Student: The site I'm looking at on this target poses an awkward chemical problem. It is a mostly greasy helical surface, with aromatic and aliphatic side chains, but histidine, acids, arginines and a glutamine are scattered through and around it. A binder has to bury hydrophobic groups there without leaving charged or polar ones unanswered. The target is FliS, the flagellar secretion chaperone, from a Gammaproteobacteria bacterium, and the binder is a nanobody. Both chains are numbered straight through from their first residue.

Target sequence: MSALALKAYRNTALDSRCEDSSKRDLVIMMYDAAIDAIRIAREHALRQERRAVNASTTRALSILSGLRETLDVEKGGSVAAHLNDFYQFLMRRLVRAGASSSTEDLAECQDLLGQVREAWAAIAPQTVGEVNRRMFVVHS

Starting nanobody: EVQLQASGGGLVQAGGSLRLSCAASRSTKVRYPMGWYRQAPGKQRELVASIKIDGTTNYPDSVKGRFAISRDNAENTVYLQMNSLKPEDTAVYYCNTELLLGGEFWGQGTQVTVSS

Predicted structure:
Amino acid sequence: MSALALKAYRNTALDSRCEDSSKRDLVIMMYDAAIDAIRIAREHALRQERRAVNASTTRALSILSGLRETLDVEKGGSVAAHLNDFYQFLMRRLVRAGASSSTEDLAECQDLLGQVREAWAAIAPQTVGEVNRRMFVVHS
Amino acid sequence: EVQLQASGGGLVQAGGSLRLSCAASRSTKVRYPMGWYRQAPGKQRELVASIKIDGTTNYPDSVKGRFAISRDNAENTVYLQMNSLKPEDTAVYYCNTELLLGGEFWGQGTQVTVSS
């Protein structure tokens, strides 16, 4: 994900005028981009292409860092706190997995992120606004 | 939905030990934060142990050093090891979990009675 795309995500996610469903869909798009970067890192690890593993892993870490930056952990309640803990945990696992070029550890990271992605996709429309208010820092 | 089943309570003499377990329905690799709470008659429910996704544990001073929470991710089960039990530990013990995107689920309580 380019620096411009990450900036656009941050601006959209932080804008209080955005539709609640649009913010959730943007989160899912960020998850899909990170999952794809991990999948690419796994493919490079199978080919023993260490520099490419590091590059793809770094891209996934950048996306996860962007997701963390939009959280209001001080005012967002338990949802923001739990997501922050999850992102920190996953980023630590991903750093180790990329450094070792371990296809198994990269697959675990991909699977964990995929499970949370599915939780986002399963949110009923009437509760999306509630989750967004708990998670995102609001700018006006 | 997550369904929680707490078990392992019973009657024990002061100074004894018990191990509680809380099994969650449906196996998952995402490790939800889980906790143990207790409620004695006429008192408010209080946290006695929690474990975060990264394995970090937290205990109030009243049980620190005596109680230990642990998690078996393969069986999706959380345990509470209670040592050096005191009559003041007598309560109904509950486990709970909070989902990453909201929602809170509680198990049925299990009675712990510590006789003097």
């Amino acid at each position: 994900m380019s620096a411009l795309a990450l900036k656009a995500y941050r601006n959209t996610a932080l804008d209080s005028r955005c539709e609640d469903s649009s913010k959730r869909d943007l989160v899912i798009m960020m998850y899909d981009a990170a999952i794809d970067a991990i999948r690419i890192a796994r493919e490079h690890a199978l080919r023993q292409e260490r520099r490419a593993v590091n590059a793809s892993t770094t891209r996934a870490l950048s996306i996860l860092s962007g997701l963390r930056e939009t959280l209001d952990v001080e005012k967002g309640g338990s949802v923001a706190a739990h997501l922050n803990d999850f992102y920190q945990f996953l980023m630590r696992r991903l750093v180790r997995a990329g450094a070792s070029s371990s296809t198994e550890d990269l697959a675990e990271c991909q699977d964990l992120l995929g499970q949370v992605r599915e939780a986002w996709a399963a949110i009923a429309p009437q509760t999306v606004g509630e989750v967004n208010r708990r998670m995102f820092v609001v700018h006006s | 939905e997550v369904q929680l089943q707490a078990s392992g309570g019973g009657l024990v003499q002061a100074g004894g030990s018990l191990r509680l377990s809380c099994a969650a329905s449906r196996s998952t690799k995402v490790r939800y934060p889980m906790g143990w709470y207790r409620q004695a008659p006429g008192k408010q429910r209080e946290l006695v142990a929690s474990i975060k996704i990264d394995g970090t544990t937290n205990y109030p001073d009243s049980v620190k050093g005596r109680f230990a929470i642990s998690r078996d991710n393969a069986e999706n089960t959380v345990y509470l090891q209670m040592n050096s039990l005191k009559p003041e530990d007598t309560a109904v013990y509950y486990c709970n979990t909070e989902l990453l995107l909201g929602g809170e689920f509680w198990g049925q309580g299990t009675q712990v009675t510590v006789s003097s």

How does the starting design handle the site?

Tutor: Everything here, poses and outcomes alike, comes from a structure prediction model; no assay has measured any of it. In the modelled complex, the binder's third loop does much of the greasy work. Its Leu101 sits among the target's Leu83, Ala119, Trp120 and Ile123, while Leu100 lies against His82, Phe86 and Val116. Glu98 hydrogen-bonds to His82. In the second loop, Lys52 forms a salt bridge with the target's Asp85, and Ile53 rests on Phe86 and Phe89. The first loop adds Val30, against Gln115 and Val116, and Lys29, paired with Asp111. This is our first working design.

Student: Take leucine 101 to alanine. Better, worse or a tie?

Tutor: Worse, by prediction. Leu101 fills a hydrophobic pocket between Leu83, Ala119, Trp120 and Ile123 of the target. With alanine the model finds no placement it trusts. Alanine is much smaller, so the pocket is probably left underfilled. The working design stays as it was.

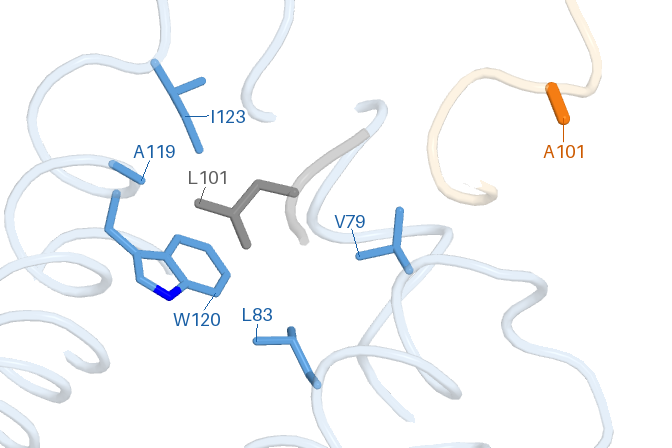
Leucine 101 to alanine, with the old side chain in gray, the new one in orange and target residues including Leu83, Trp120 and Ile123 in blue. In every panel, a dashed line is a polar contact in that particular model; only those that persist from model to model count as bonds in the text.

Student: Now a double mutant: lysine 52 to asparagine and leucine 101 to phenylalanine. A better binder, a worse one, or equivalent?

Tutor: A worse binder, the model predicts. Lys52 was paired with the target's Asp85, and Leu101 was in its greasy pocket; neither new residue has a dependable pose. Asparagine carries no charge to answer Asp85, which may contribute, but the two replacements can't be separated. Neither is kept.

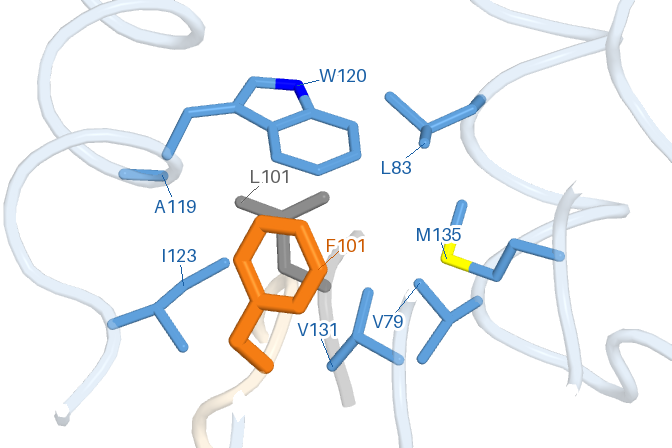
Leucine 101 to phenylalanine, near the target's Leu83, Ala119, Trp120 and Ile123.

Student: Aspartate 54 to glycine, together with glutamate 98 to isoleucine. Is predicted binding preserved, improved or reduced?

Tutor: Reduced, in the model's view. Asp54 made only slight contact with Phe89, whereas Glu98 both touched and hydrogen-bonded to His82. Isoleucine has no polar group to offer that histidine, a likely part of the loss. The mutant's pose is too uncertain to say more, and the working design is unchanged.

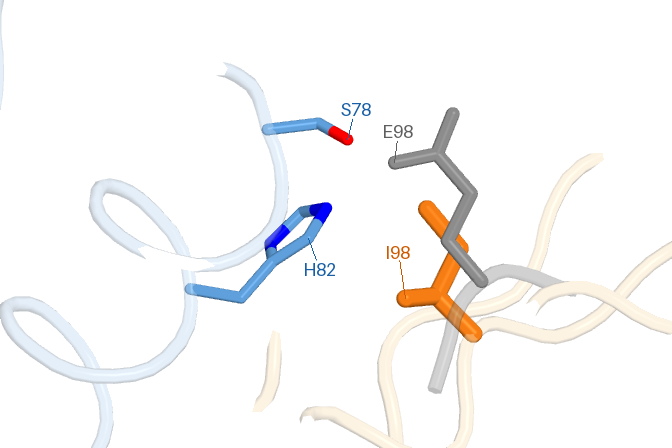
Glutamate 98 to isoleucine, beside the target's Ser78 and His82.

Student: What if leucines 100 and 101 both become valine? Better, worse or a tie?

Tutor: Worse, again as a prediction. Leu100 covered His82, Phe86 and Val116 of the target, and Leu101 its neighboring pocket. Valine is still hydrophobic but smaller, so both places may be less well filled. The model commits to no pose, and it can't tell us which valine matters more. Both leucines stay.

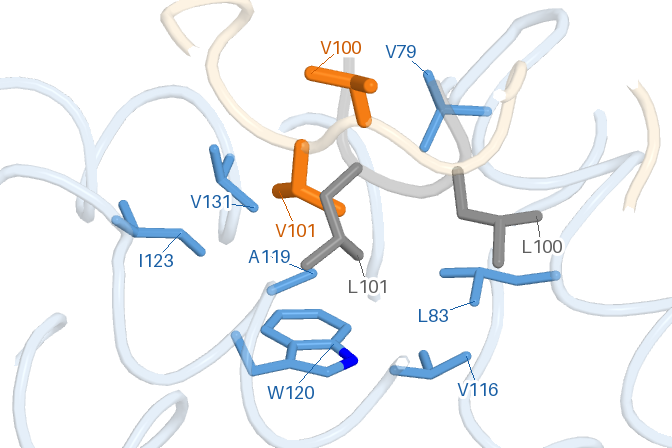
Leucines 100 and 101 to valine, near the target's Leu83, Val116, Trp120 and Ile123.

Student: Next, a triple mutant: arginine 31 to tyrosine, lysine 52 to aspartate and leucine 101 to glycine. Better binder, worse, or equivalent?

Tutor: A worse binder, according to the prediction. Arg31 sat near the target's Arg93, a like charge, so losing it need not hurt. But aspartate at 52 would set a negative charge where Lys52 had met the negative Asp85, and that probably repels. Glycine also removes the whole side chain that occupied the pocket at 101. With three changes and no reliable pose, the blame can't be divided. The working design stands.

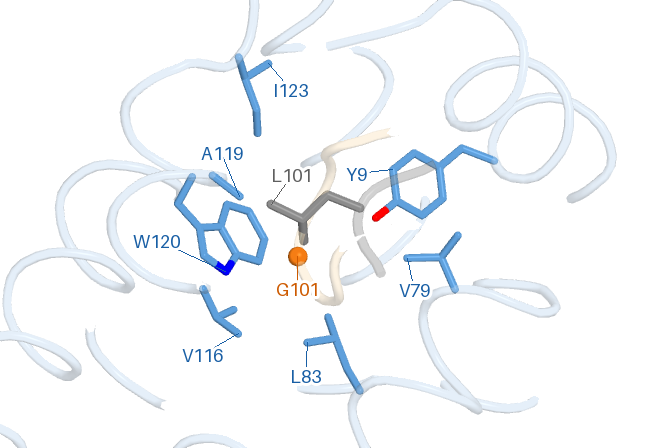
Leucine 101 to glycine, near the target's Leu83, Ala119, Trp120 and Ile123.

Student: Another triple: proline 33 to serine, aspartate 54 to histidine and glutamate 98 to asparagine. Is predicted binding preserved, improved or reduced?

Tutor: Improved, and by a large margin, in the prediction. His54 now hydrogen-bonds to the target's Asp85 and lies against Phe89, where Asp54 had only grazed that ring. Swapping an acid for histidine beside Asp85 likely removes a repulsion. Asn98 still touches His82 but loses Glu98's hydrogen bond, and Ser33 makes no lasting contact.

The whole binder also shifts. Tyr32 gains contact with His82 and a hydrogen bond to Asp85, while the first loop gives up its bonds to Gln115 and Asp111. No single replacement can claim the gain. All three are carried forward in the new working design.

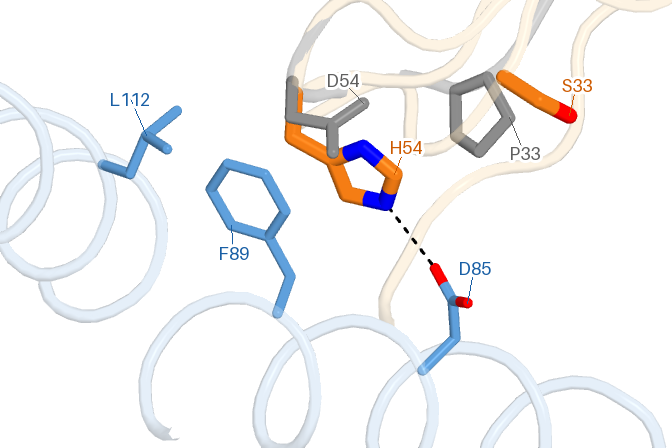
Aspartate 54 to histidine and proline 33 to serine, near the target's Asp85, Phe89 and Leu112.

Student: From there, isoleucine 53 to asparagine alone. Better, worse or a tie?

Tutor: Much worse, by prediction. After the shift, Ile53 rests on the target's Leu112. Asparagine is polar and probably a poor partner for that greasy surface, and the model no longer gives a pose to rely on. Ile53 stays.

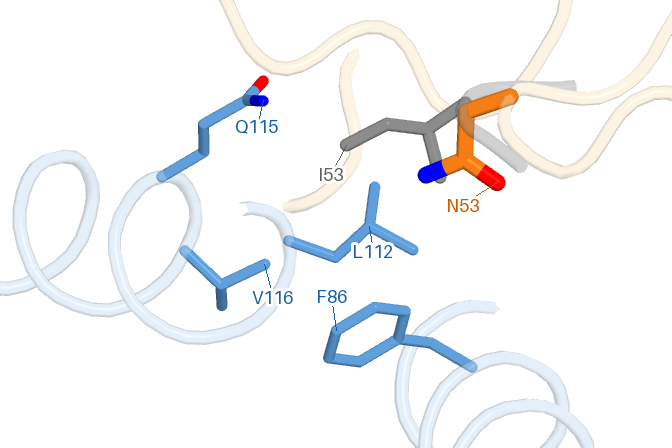
Isoleucine 53 to asparagine, near the target's Phe86, Leu112 and Val116.

Student: Keep that position hydrophobic, then: isoleucine 53 to phenylalanine, with lysine 52 to serine. A better binder, a worse one, or equivalent?

Tutor: A far worse binder, the model expects. Phe53 does gain contact with the target's Phe86 and Phe89, and Val30 and Leu100 pick up contacts as the pose moves. But Ser52 touches nothing steadily, so the salt bridge with Asp85 is gone. Losing that charge pairing may outweigh the new aromatic contacts, though the pair of changes doesn't prove it. The working design is kept.

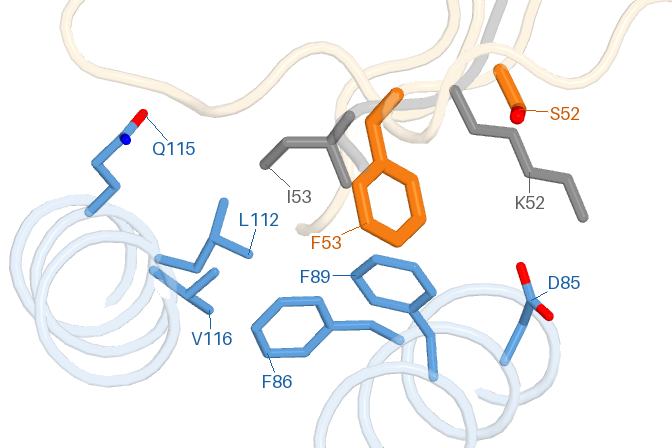
Isoleucine 53 to phenylalanine and lysine 52 to serine, near the target's Asp85, Phe86 and Phe89.

Student: Leucine 99 to phenylalanine, plus leucine 101 to glutamine. Is predicted binding preserved, improved or reduced?

Tutor: Reduced, as modelled. Phe99 gains a hydrogen bond to His82 through its backbone, and Tyr32 picks up contacts with Phe86. Gln101, however, only skims Val79 and Ala119, where Leu101 had also met Leu83, Trp120 and Ile123. A polar side chain likely suits that pocket poorly. Phe99's share is unknown, and neither replacement is adopted.

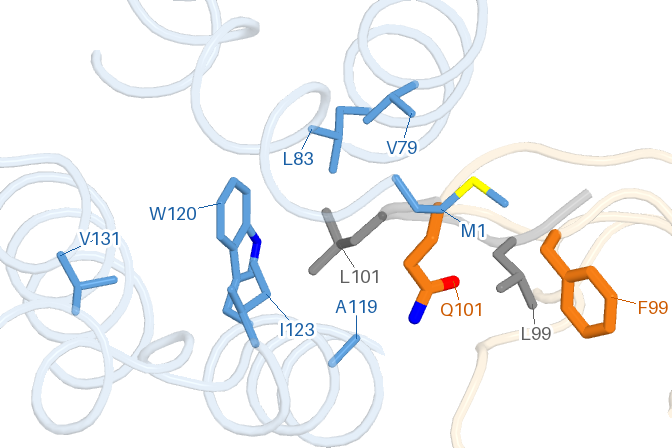
Leucine 101 to glutamine and leucine 99 to phenylalanine, near the target's Leu83, Ala119, Trp120 and Ile123.

Student: The same phenylalanine at 99, but now with isoleucine 53 to valine. Better, worse or a tie?

Tutor: Worse, in the prediction. Val53 brushes Phe86 and Leu112, a weaker hold than Ile53 had on Leu112, perhaps because valine is smaller. Phe99 touches His82 as lightly as Leu99 did, and Val30 even gains Gln115. These contacts explain the result only in part. We go on with the same working design.

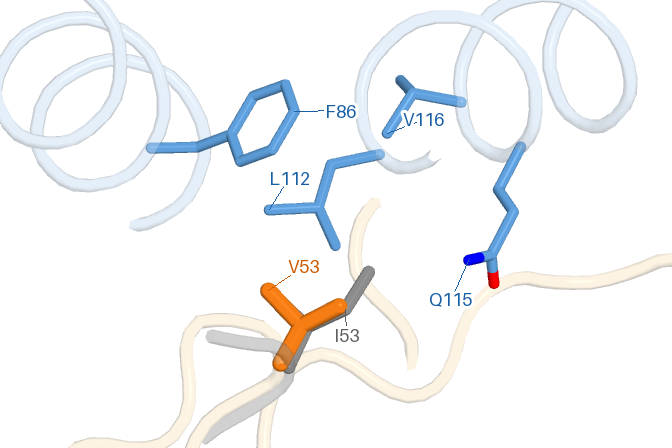
Isoleucine 53 to valine, near the target's Phe86, Leu112, Gln115 and Val116.

Student: Asparagine 98 back to glutamate, on its own. Better binder, worse, or equivalent?

Tutor: A better binder, the model predicts. Residue 98 lies against the target's His82 either way, so its own contact doesn't explain the gain. What changes is nearby: Val30 now reaches Gln115 and Val116, and Ile53 reaches Phe86. Why glutamate brings that about isn't clear from the contacts. Glu98 joins Ser33 and His54 in the new working design.

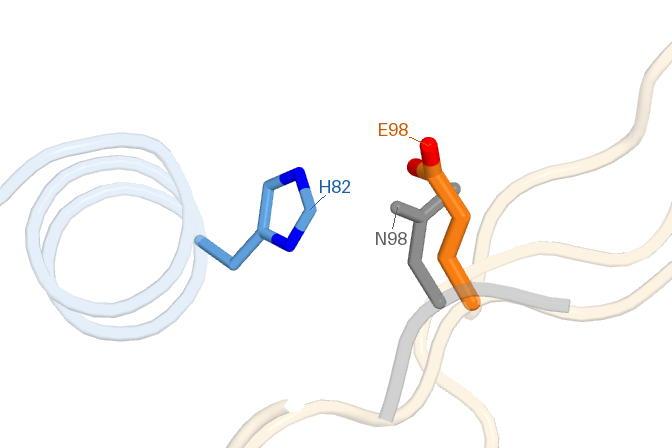
Asparagine 98 to glutamate, beside the target's His82.

Student: Valine 30 to leucine with leucine 101 to methionine. Is predicted binding preserved, improved or reduced?

Tutor: Improved, on the model's reading. Leu30 keeps Gln115 and Val116 and adds Ala119, which its larger hydrophobic side chain may help it reach. Met101 stays with Ala119, Trp120 and Ile123 but gives up Leu83. Tyr32 gains hydrogen bonds to the backbone of His82 and Phe86, while Ile53 and Leu100 lose contact with Phe86. The credit is shared between the two replacements, and both enter the working design.

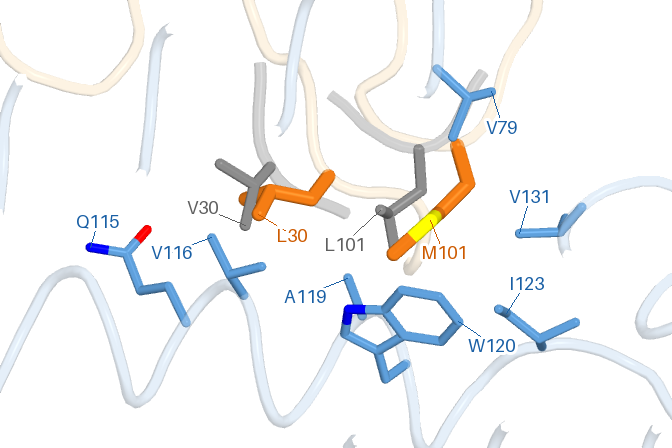
Leucine 101 to methionine and valine 30 to leucine, near the target's Val116, Ala119, Trp120 and Ile123.

Student: Threonine 56 to serine and glutamate 98 to proline. Better, worse or a tie?

Tutor: Far worse, as predicted. Thr56 only grazed the target's Phe89, while Glu98 hydrogen-bonded to His82. Proline is rigid and may disturb the loop around it, but the uncertain pose and the paired change leave that open. Thr56 and Glu98 remain.

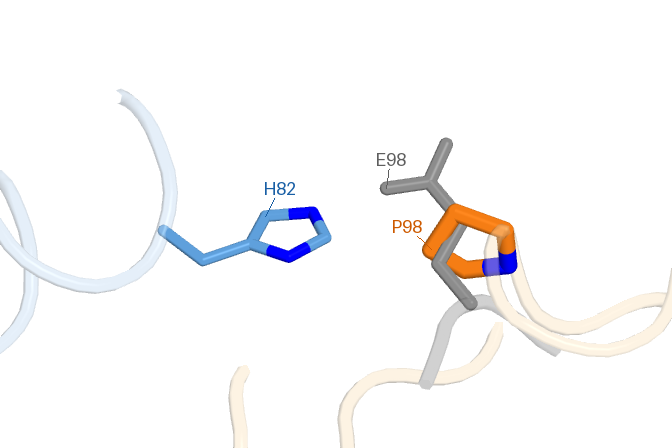
Glutamate 98 to proline, beside the target's His82.

Student: Leucine 30 to asparagine by itself. Better binder, worse, or equivalent?

Tutor: A much worse binder, by the model's estimate. Asn30 keeps Ala119 but loses Gln115 and Val116, and Tyr32's hydrogen bonds to the backbone of His82 and Phe86 disappear too. A polar group is probably a poor fit beside Val116 and Ala119. Leu30 stays in the working design.

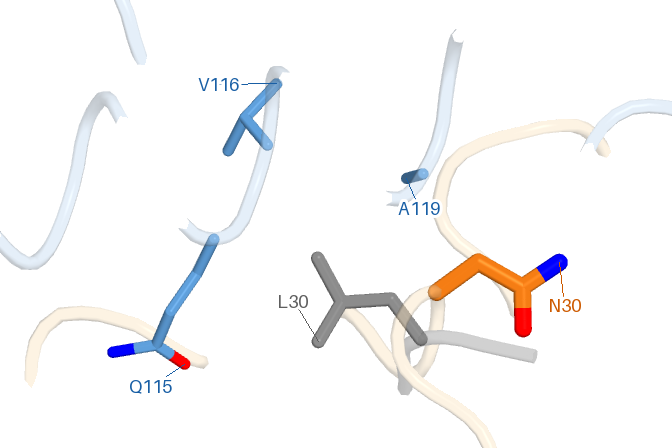
Leucine 30 to asparagine, near the target's Gln115, Val116 and Ala119.

Student: Glutamate 98 to leucine, again alone. Is predicted binding preserved, improved or reduced?

Tutor: Sharply reduced, the prediction says. Leu98 rests against His82 but cannot hydrogen-bond through its side chain. Tyr32 also loses its bonds to the backbone of His82 and Phe86, and Lys52 no longer lies against Asp85. A greasy side chain seems unsuited to this spot, so Glu98 is retained.

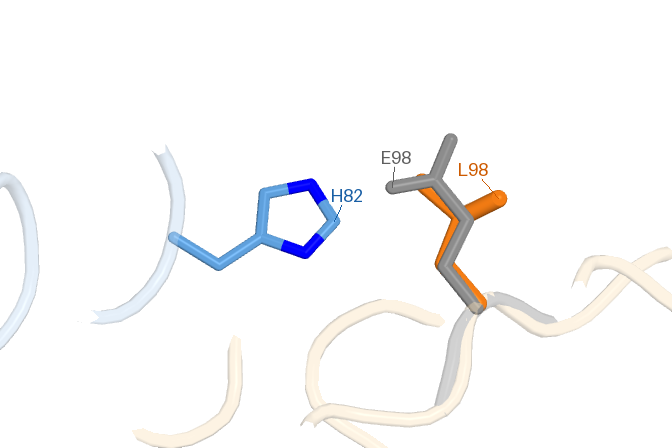
Glutamate 98 to leucine, beside the target's His82.

Student: A triple: lysine 52 to arginine, leucine 99 to arginine and methionine 101 to leucine. Better, worse or a tie?

Tutor: Much worse, in the model's judgment. Arg52 keeps the positive charge facing Asp85, and Leu101 restores the starting residue. Arg99 is the most drastic change, putting a large charge where Leu99 had bonded to His82 through its backbone. It is a plausible culprit, but without a trustworthy pose none of the three can be singled out. The working design is unchanged.

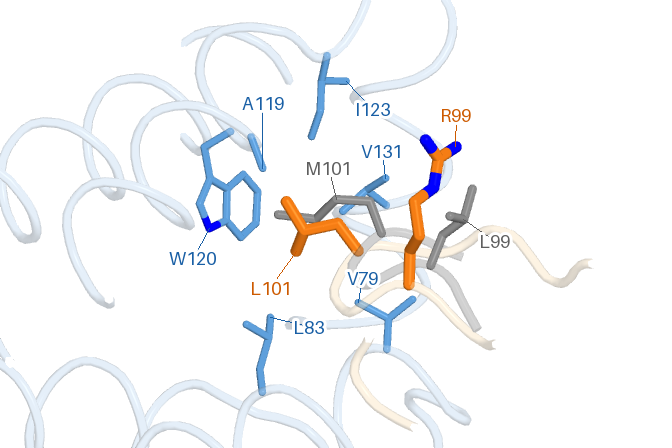
Methionine 101 to leucine and leucine 99 to arginine, near the target's Leu83, Ala119, Trp120 and Ile123.

Student: Glutamate 98 to serine, alone. A better binder, a worse one, or equivalent?

Tutor: Equivalent, or nearly so, in the prediction. Ser98 only grazes His82, and Glu98's hydrogen bond is lost, yet the outcome hardly moves. That suggests the bond isn't essential, and that a small polar residue is tolerated here. With no predicted gain, Glu98 stays.

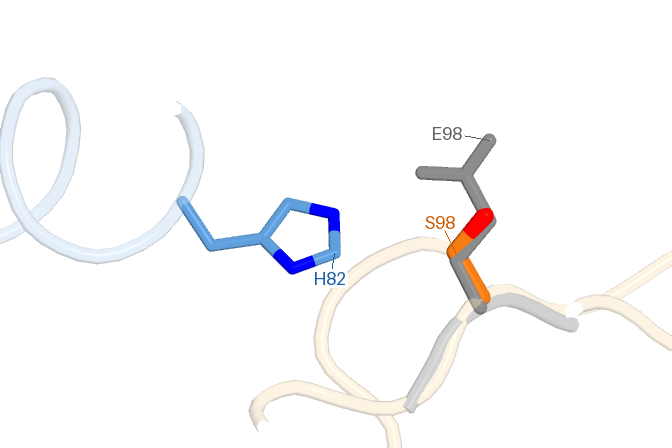
Glutamate 98 to serine, beside the target's His82.

Student: Leucine 30 to valine, methionine 34 to arginine and histidine 54 to aspartate. Is predicted binding preserved, improved or reduced?

Tutor: Greatly reduced, the model predicts. Val30 loses Ala119. Asp54 keeps Phe89 and gains a salt bridge with the target's Arg92, but gives up His54's hydrogen bond to Asp85, and two acids side by side probably repel. Tyr32 loses its bonds to the backbone of His82 and Phe86. Residue 34 has no steady target contact before or after, so the contacts can't show what Arg34 does. None of the three is kept.

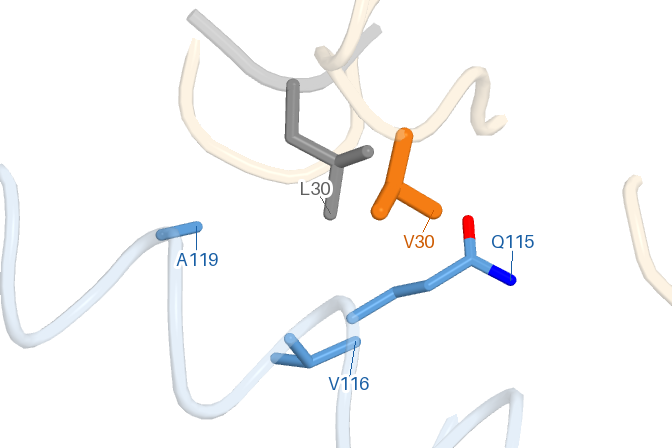
Leucine 30 to valine, near the target's Gln115, Val116 and Ala119.

Student: So which design ends up on top?

Tutor: The one carrying Leu30, Ser33, His54 and Met101, with Glu98 as it was at the start. It is predicted to be far better than the starting design, with a confidently modelled interface, though whether it really binds is unknown.

Final design: EVQLQASGGGLVQAGGSLRLSCAASRSTKLRYSMGWYRQAPGKQRELVASIKIHGTTNYPDSVKGRFAISRDNAENTVYLQMNSLKPEDTAVYYCNTELLMGGEFWGQGTQVTVSS

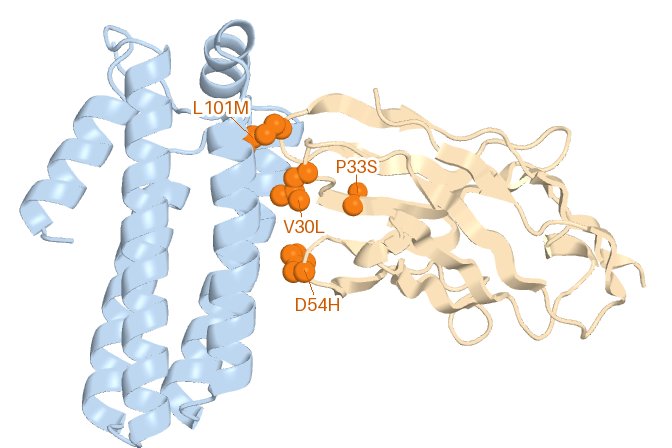
The whole final complex, with the target in pale blue, the binder in pale orange and the side chains that differ from the start as orange spheres.

Student: What, then, does this target want from a binder?

Tutor: The predictions favor hydrophobic side chains over the greasy helices. Position 30 does best with leucine; asparagine alone is very costly. Position 53 favors isoleucine, and asparagine alone is again very costly. Position 101 wants a sizeable hydrophobic residue: alanine alone hurts, and methionine came in with a gain it shares with Leu30. Phenylalanine, valine, glycine and glutamine there all sat in losing mutants, but never alone. Leucines 99 and 100 are best left in place, though their replacements were never tested singly.

Around Asp85, the predictions favor positive or hydrogen-bonding partners. Lys52 pairs with it, and every mutant that changed Lys52 fared worse, always with other changes aboard. His54 arrived in the most improved mutant, and returning it to aspartate was part of a large loss. Tyr32, never varied, bonds to Asp85 and to the backbone of His82 and Phe86.

Opposite His82, position 98 favors a polar residue: glutamate and serine come out about level, asparagine was somewhat weaker than glutamate in an earlier design, and leucine is far worse. Ser33 has no clear role. Above all, avoid polar groups in the greasy pockets, an acid facing Asp85, and a greasy residue at 98.